# Mutations in a nanobody designed against ribosomal protein bS6

The target is bS6, a protein of the small ribosomal subunit, from Rubritalea. The binding site comprises helical residues from Lys29 to Asn34 and from Glu75 to Leu82, together with the loop residues Val83 and Lys84.

Target sequence: MSRKYEGLVVLDTKGKEGSVDEFVSEVGKVLEANGATLDEVKQLGRKEFAYNARQIEGGVYVNYFFNASPEAVAEIKTALDLVKGIYMHQYRRIG

The binder is a nanobody of 125 residues, numbered sequentially along the chain rather than by an antibody scheme.

Starting sequence: QVQLQESGGGLVQAGGSLRLSCAASGHTSSILAVGWFRQAPGKEREFVGAIYWSDGSTSYADSVKDRFTISRDNAKNTVYLEMNNLKPEDTAVYYCAALAPILSPRQPGLLKVYWGQGTQVTVSS

In silico complex, binder last:
Amino acid sequence: MSRKYEGLVVLDTKGKEGSVDEFVSEVGKVLEANGATLDEVKQLGRKEFAYNARQIEGGVYVNYFFNASPEAVAEIKTALDLVKGIYMHQYRRIG
Amino acid sequence: QVQLQESGGGLVQAGGSLRLSCAASGHTSSILAVGWFRQAPGKEREFVGAIYWSDGSTSYADSVKDRFTISRDNAKNTVYLEMNNLKPEDTAVYYCAALAPILSPRQPGLLKVYWGQGTQVTVSS
Repeated sequence: MSRKYEGLVVLDTKGKEGSVDEFVSEVGKVLEANGATLDEVKQLGRKEFAYNARQIEGGVYVNYFFNASPEAVAEIKTALDLVKGIYMHQYRRIG
Repeated sequence: QVQLQESGGGLVQAGGSLRLSCAASGHTSSILAVGWFRQAPGKEREFVGAIYWSDGSTSYADSVKDRFTISRDNAKNTVYLEMNNLKPEDTAVYYCAALAPILSPRQPGLLKVYWGQGTQVTVSS
């Protein structure tokens, strides 16, 4: 059964601001190729990760709102594990 | 399309080593990454590590970091998982998976996951 999901994806975009939109689109295509029907994509902006002095490293936070079966979400997780440049990704059912 | 076949699994004593192979065939020139996953009985499948075609870099799950090494042999279209200092908790079916575009002249660039059939690794204590 198809359900609504929110996927939070954090992208490593070092050095290329123009490539952010391209990377966001690439991830969206991966979701669709693996069983998602996208409803909305919201770029939440760049955020810093660290609160200590060792290293501050940021990423671009993107919300993907989509419909998929639970089985498709498992495949999407695998696909994004294989995409270079994703710091983290996590999924929450919202419908 | 891409086909994957794992080999090299077996029974090994704790502290031992084993090398798994993932042989790729089909449209292998378009592969973007190959990764290793494992599934123990009663547990969800988990990421082990991957090698990326763009720069040859690798990544690993924390639980296997410093014990496992991923490499590839481009001439043989084969990715290896070298497992050292094996522990009983490493017992699982190991799968390789590839991220590659589907073969479609009308819809180029759609990325899908292609799976192998799995190979059993059993680590006795």

All structures and effects reported here are computed, not measured. Each step makes one mutation in the running best, initially the starting design, and is compared with it.

## Step 1: serine 54 to alanine

The interaction between the target and the serine 54 to alanine variant is predicted to be essentially unaffected. Ser54, in CDR2, only grazes target Lys84, and alanine makes no stable contact, so the hydroxyl appears to contribute little. The starting design remains the running best.

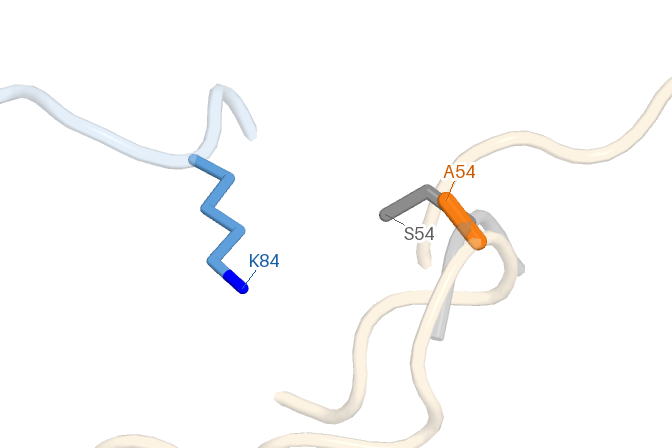
Serine 54 to alanine beside target Lys84, with the old side chain in gray, the new one in orange and target residues in blue. These views use one predicted model apiece and draw its polar contacts as dashes; the text counts only contacts that most of the models share.

## Step 2: lysine 112 to tyrosine

For the lysine 112 to tyrosine variant, the predicted affinity declines sharply. Lys112, in CDR3, makes only marginal contact with target Asn34, yet with tyrosine the complex has no reliable modelled arrangement. So small a contact does not explain the loss, which may involve the shape of the loop. Lysine is retained.

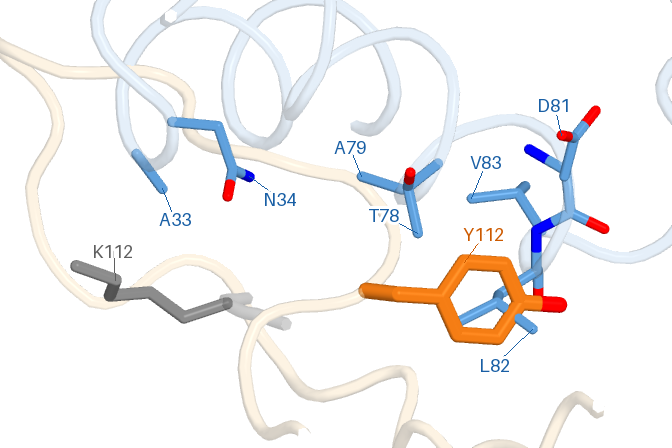
Lysine 112 to tyrosine, superimposed on the earlier design's pose, with target Ala33, Asn34, Thr78, Ala79 and Asp81 to Val83.

## Step 3: tyrosine 52 to phenylalanine

The tyrosine 52 to phenylalanine variant is predicted to associate with the target more readily than the running best. Tyr52, in CDR2, rests against target Leu82 and Lys84; phenylalanine keeps both and also reaches Val83. Removing the hydroxyl probably lets the ring settle more closely on this largely nonpolar patch. The mutation is carried forward.

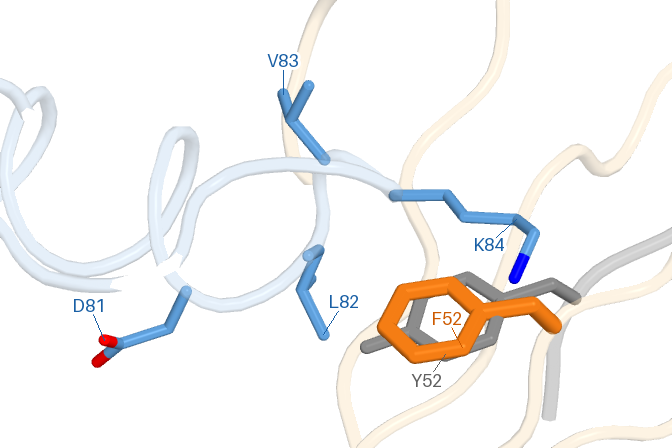
Tyrosine 52 to phenylalanine, with target Asp81, Leu82, Val83 and Lys84.

## Step 4: serine 57 to leucine

For the serine 57 to leucine variant, modelled binding stays about the same. Ser57, in CDR2, forms a hydrogen bond with target Lys84, whereas leucine only brushes that residue. Binder Phe52 also loses its contact with target Val83. Neither loss appears costly here, but with no gain, serine stays.

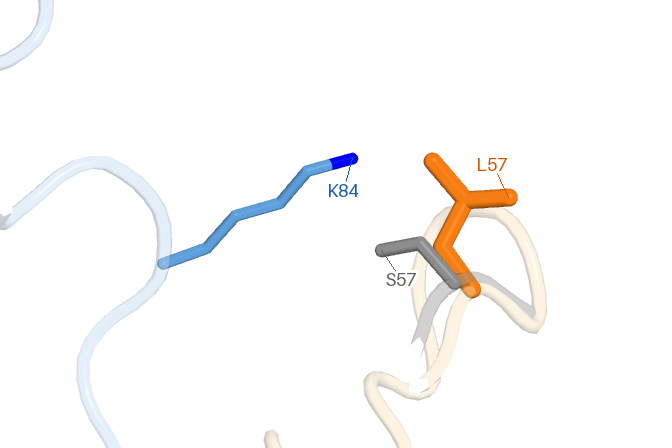
Serine 57 to leucine, with target Lys84.

## Step 5: phenylalanine 52 to leucine

The predicted interaction with the target suffers in the phenylalanine 52 to leucine variant. Phenylalanine covers target Leu82, Val83 and Lys84, but leucine retains only Lys84. Nonpolar character alone thus seems insufficient, and the reach and flat face of a ring probably matter. Phe52 is kept.

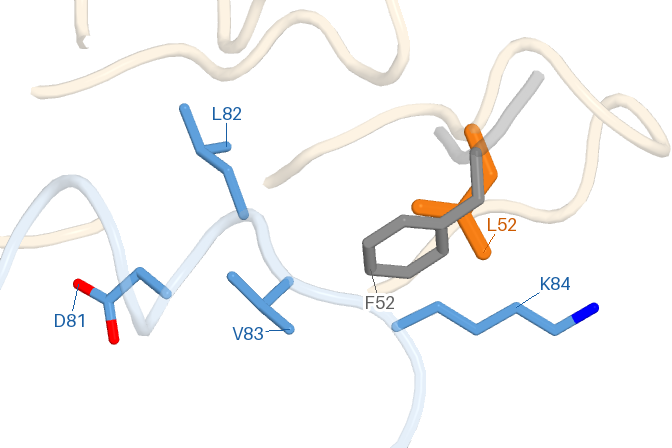
Phenylalanine 52 to leucine, with target Asp81 to Lys84.

## Step 6: aspartate 55 to tryptophan

For the aspartate 55 to tryptophan variant, the computed affinity declines. Asp55, in CDR2, forms a salt bridge with target Lys84, while tryptophan finds no lasting contact. The likely cost is the loss of a negative charge opposite the lysine, with no packing to compensate. Aspartate remains.

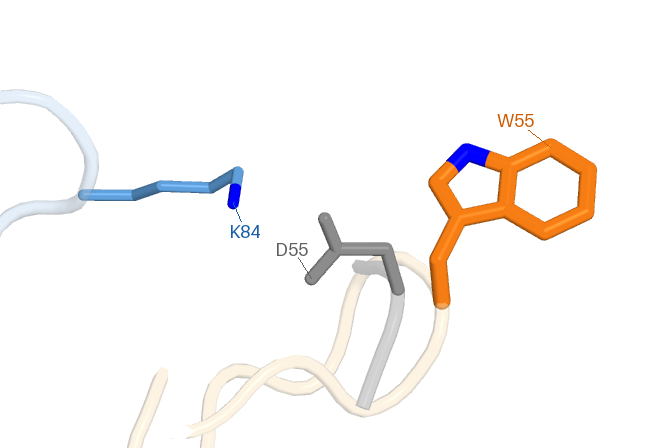
Aspartate 55 to tryptophan, with target Lys84.

## Step 7: serine 57 to tyrosine

The serine 57 to tyrosine variant is expected to associate about as readily as the running best. The hydrogen bond to target Lys84 gives way to packing against the same residue. Together with the leucine result, this suggests that the bond is dispensable and the position tolerant of size. The running best is unchanged.

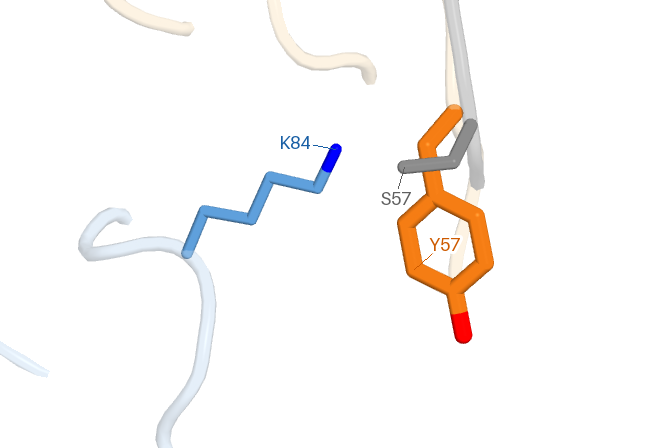
Serine 57 to tyrosine, with target Lys84.

## Step 8: leucine 99 to valine

For the leucine 99 to valine variant, predicted binding deteriorates greatly. Leu99, in CDR3, lies against target Ala79, Leu82 and Val83, whereas valine reaches only Leu82. Being shorter and branched closer to the backbone, valine probably leaves a gap in the hydrophobic center of the interface. Leucine is retained.

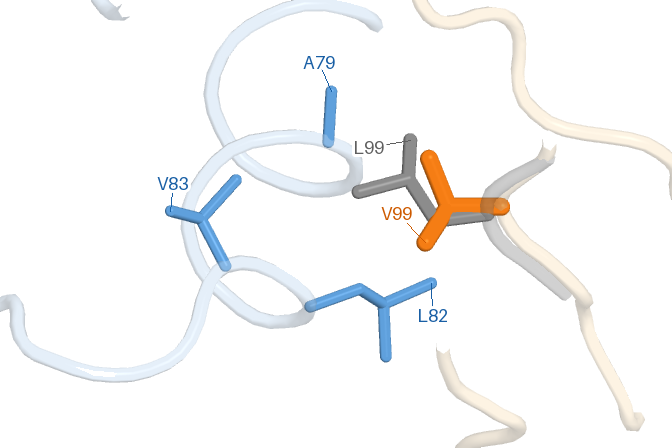
Leucine 99 to valine, with target Ala79, Leu82 and Val83.

## Step 9: valine 113 to alanine

The modelled interaction suffers in the valine 113 to alanine variant. Val113, in CDR3, sits against target Thr78 and Ala79, while alanine makes only glancing contact with Asn34, Thr78 and Leu82. Binder Leu110 gains contact with target Lys29, but this apparently cannot make up for the missing methyl groups on the helix surface. Valine stays.

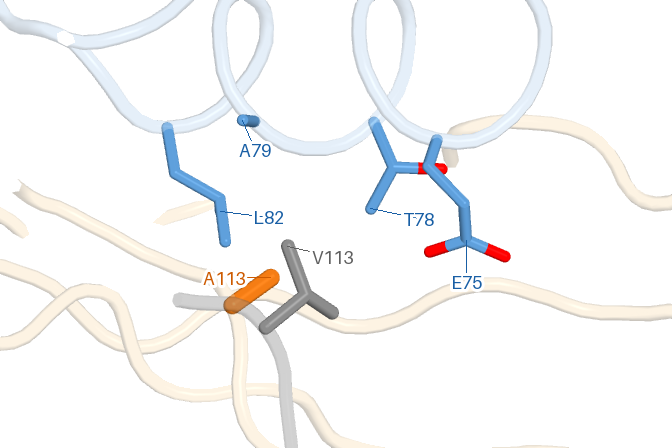
Valine 113 to alanine, with target Glu75, Thr78, Ala79 and Leu82.

## Step 10: tryptophan 53 to valine

For the tryptophan 53 to valine variant, the predicted affinity holds steady. Neither side chain at this CDR2 position makes sustained contact with the target, which probably explains why a large ring can be removed with so little effect. The mutation is not adopted.

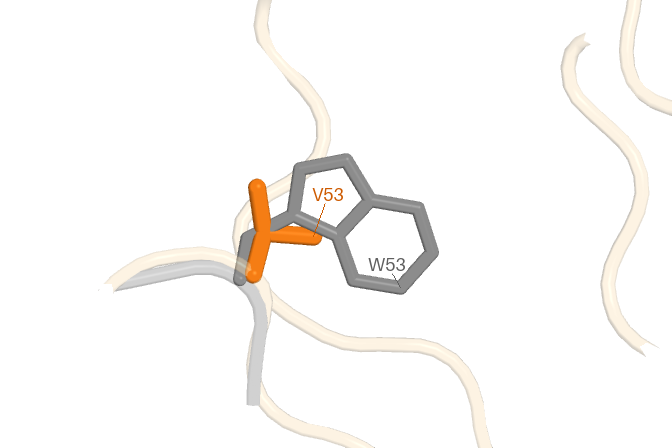
Tryptophan 53 to valine, with no target residue close enough to be drawn.

## Step 11: alanine 97 to tryptophan

The alanine 97 to tryptophan variant is predicted to associate far less readily than the running best. Ala97, at the base of CDR3, lightly touches target Leu82; with tryptophan, no dependable placement on the target emerges. The large ring may crowd Leu82 or the surrounding binder residues. Alanine is kept.

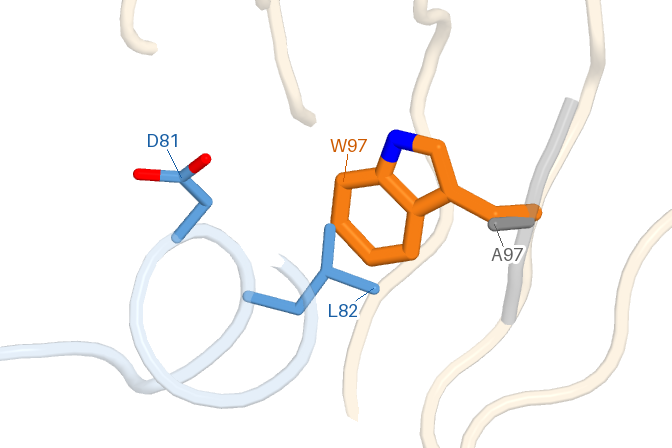
Alanine 97 to tryptophan, superimposed on the earlier design's pose, with target Asp81 and Leu82.

## Step 12: leucine 111 to proline

For the leucine 111 to proline variant, binding is expected to improve. Both residues at this CDR3 position contact target Val30 and form a backbone hydrogen bond with Asn34. The gains are at binder Val113, which adds its own backbone hydrogen bond to Asn34 and packs against target Glu75. Proline restricts backbone rotation and may hold the segment in a shape that suits the site. The variant becomes the running best.

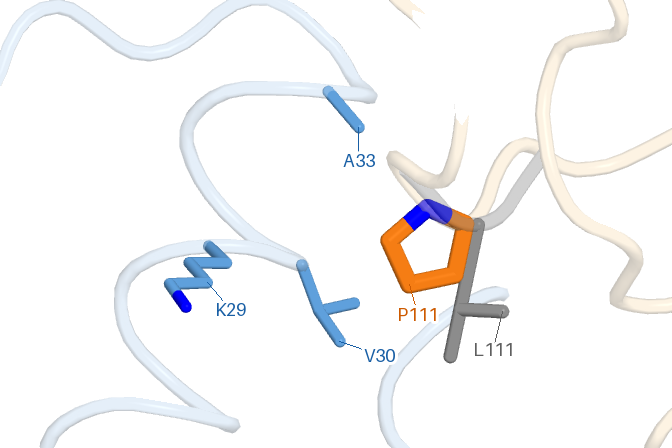
Leucine 111 to proline, with target Lys29, Val30 and Ala33.

## Step 13: lysine 112 to proline

The predicted interaction suffers severely in the lysine 112 to proline variant. Lys112 only skims target Ala33 and Asn34, and proline has no stable contact. However, binder Pro111 and Val113 both lose their backbone hydrogen bonds to Asn34, and Leu99 loses target Ala79, although Val113 gains Leu82. As with tyrosine, the substitution may disturb how this stretch of CDR3 lies on the target. Lysine stays.

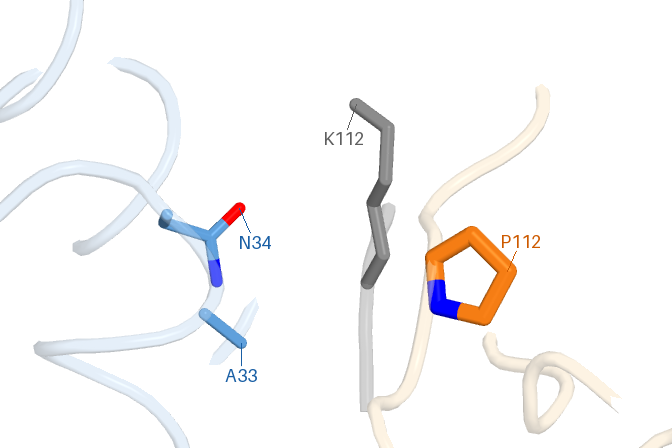
Lysine 112 to proline, with target Ala33 and Asn34.

## Step 14: arginine 106 to aspartate

For the arginine 106 to aspartate variant, the computed affinity is about the same. Neither residue at this CDR3 position consistently touches the target, so the reversed charge probably lies too far away to matter. The running best keeps arginine.

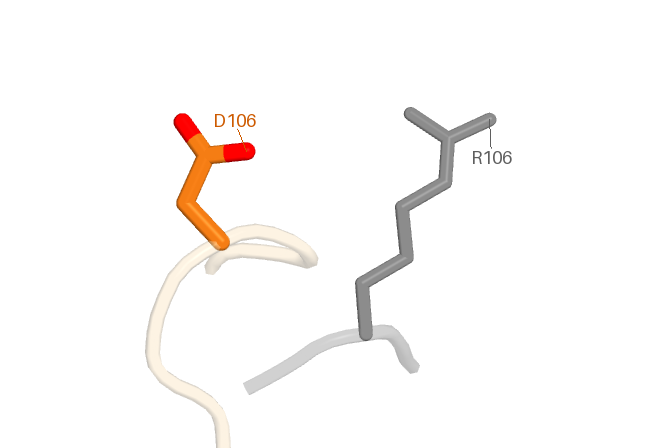
Arginine 106 to aspartate, with the old binder superimposed on the new pose and no target residue close enough to be drawn.

## Step 15: valine 34 to tryptophan

The valine 34 to tryptophan variant is predicted to associate less readily than the running best. Both side chains at this CDR1 position make only slight contact with target Leu82, so the contacts do not explain the decline. The added bulk may strain the nanobody's own packing. Valine is retained.

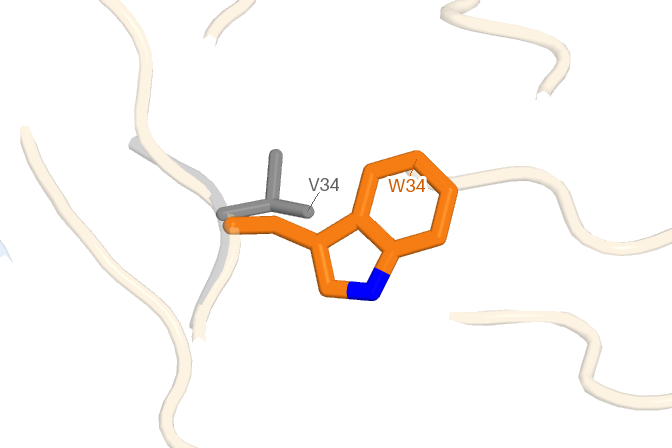
Valine 34 to tryptophan, with no target residue close enough to be drawn.

## Step 16: proline 105 to tyrosine

For the proline 105 to tyrosine variant, modelled binding persists essentially unchanged. Neither residue engages the target steadily. Like its neighbor at 106, this CDR3 position seems to lie outside the interface, where an aromatic ring has little to offer. The mutation is not carried forward.

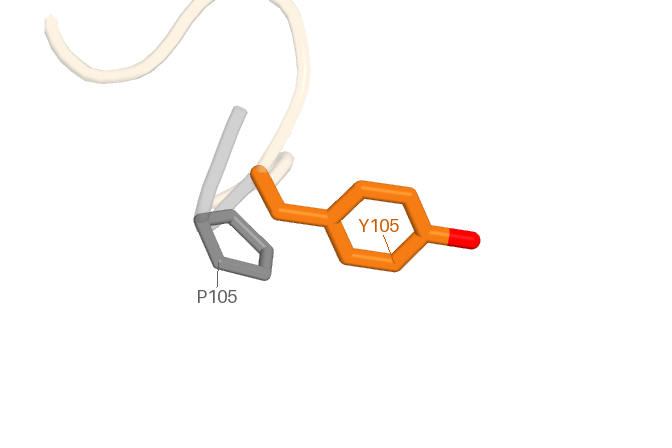
Proline 105 to tyrosine, with no target residue close enough to be drawn.

## Step 17: phenylalanine 52 to leucine, with Pro111 present

The predicted interaction again suffers in the phenylalanine 52 to leucine variant. Leucine keeps target Lys84 but gives up Leu82 and Val83. This time binder Asp55 also loses its packing against Lys84, and Ser57 its hydrogen bond, suggesting that the ring helps position CDR2 as well as covering the patch. Phenylalanine remains.

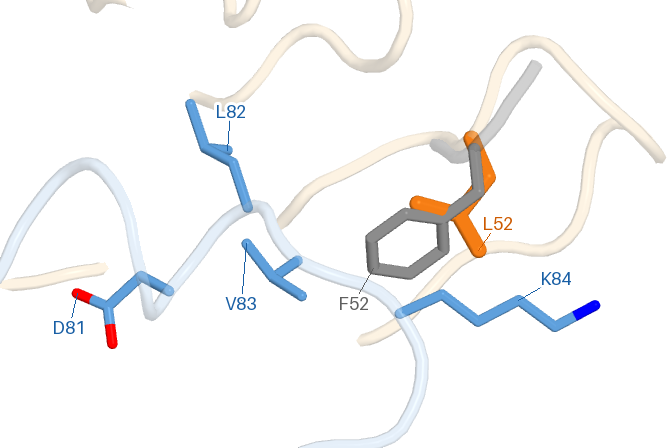
Phenylalanine 52 to leucine in the Pro111 design, with target Asp81 to Lys84.

## Step 18: leucine 110 to tyrosine

For the leucine 110 to tyrosine variant, the predicted affinity improves. Leu110, in CDR3, contacts target Lys29 and Ala33; tyrosine extends this to Glu32, and binder Pro111 gains contact with Lys29. A broad ring with a polar tip plausibly suits a helix face where charged side chains border a small alanine. The mutation is carried forward.

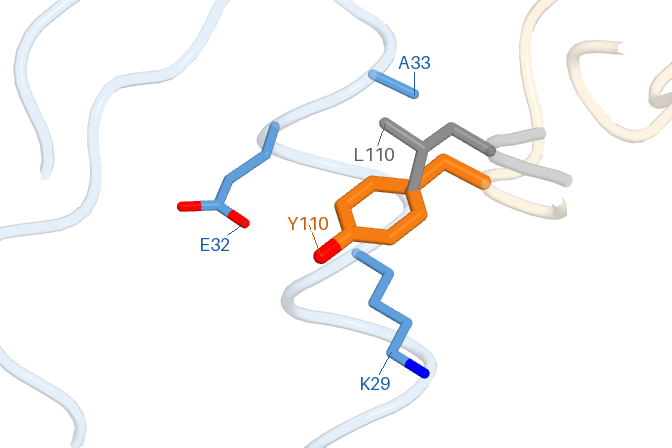
Leucine 110 to tyrosine, with target Lys29, Glu32 and Ala33.

## Step 19: proline 111 to leucine

The proline 111 to leucine variant is expected to associate less readily than the running best. Leucine preserves the contact with target Val30 and the backbone hydrogen bond to Asn34, but loses Lys29. Elsewhere, binder Tyr110 loses target Glu32, Phe52 loses Val83 and Asp55 no longer packs against Lys84, while Leu99 picks up Val83. These scattered shifts are consistent with proline steadying the binding arrangement, and it is retained.

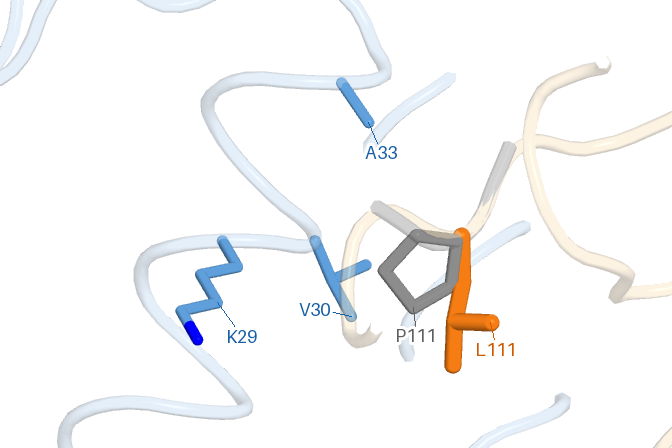
Proline 111 to leucine, with target Lys29, Val30 and Ala33.

## The resulting design

The best design overall combines tyrosine 52 to phenylalanine, leucine 111 to proline and leucine 110 to tyrosine. It is predicted to bind far better than the starting design, and its interface is modelled with confidence.

Final sequence: QVQLQESGGGLVQAGGSLRLSCAASGHTSSILAVGWFRQAPGKEREFVGAIFWSDGSTSYADSVKDRFTISRDNAKNTVYLEMNNLKPEDTAVYYCAALAPILSPRQPGYPKVYWGQGTQVTVSS

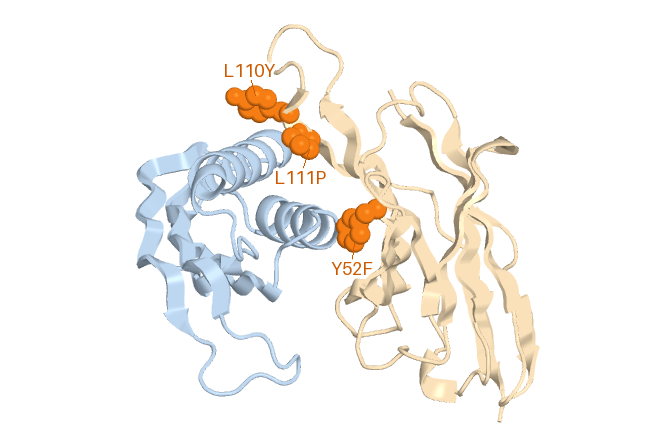
The final complex, with the target in pale blue, the binder in pale orange and the side chains that differ from the start as orange spheres.

## What the predictions favor at this site

The predictions favor close nonpolar packing around target Leu82 and along its helix. Binder position 52 does best with phenylalanine, position 99 with leucine rather than valine, and position 113 with valine rather than alanine. Binder Ala33, Phe37, Phe47 and Trp115 complete this surface, with Trp115 hydrogen bonding to target Glu75, although their importance is untested.

At the margins, the predictions favor the negative charge of binder Asp55 opposite target Lys84, and tyrosine at 110 across target Lys29, Glu32 and Ala33. Proline at 111 appears to support a CDR3 shape in which the backbone of residues 111 and 113 bonds to target Asn34.

The changes to avoid are smaller side chains at binder positions 52, 99 and 113, tryptophan at 34, 55 or 97, and tyrosine or proline in place of Lys112. Slight contact with the target is therefore no assurance that a position can be changed freely. Positions 53, 54, 57, 105 and 106 tolerate the substitutions tried, but with no predicted gain.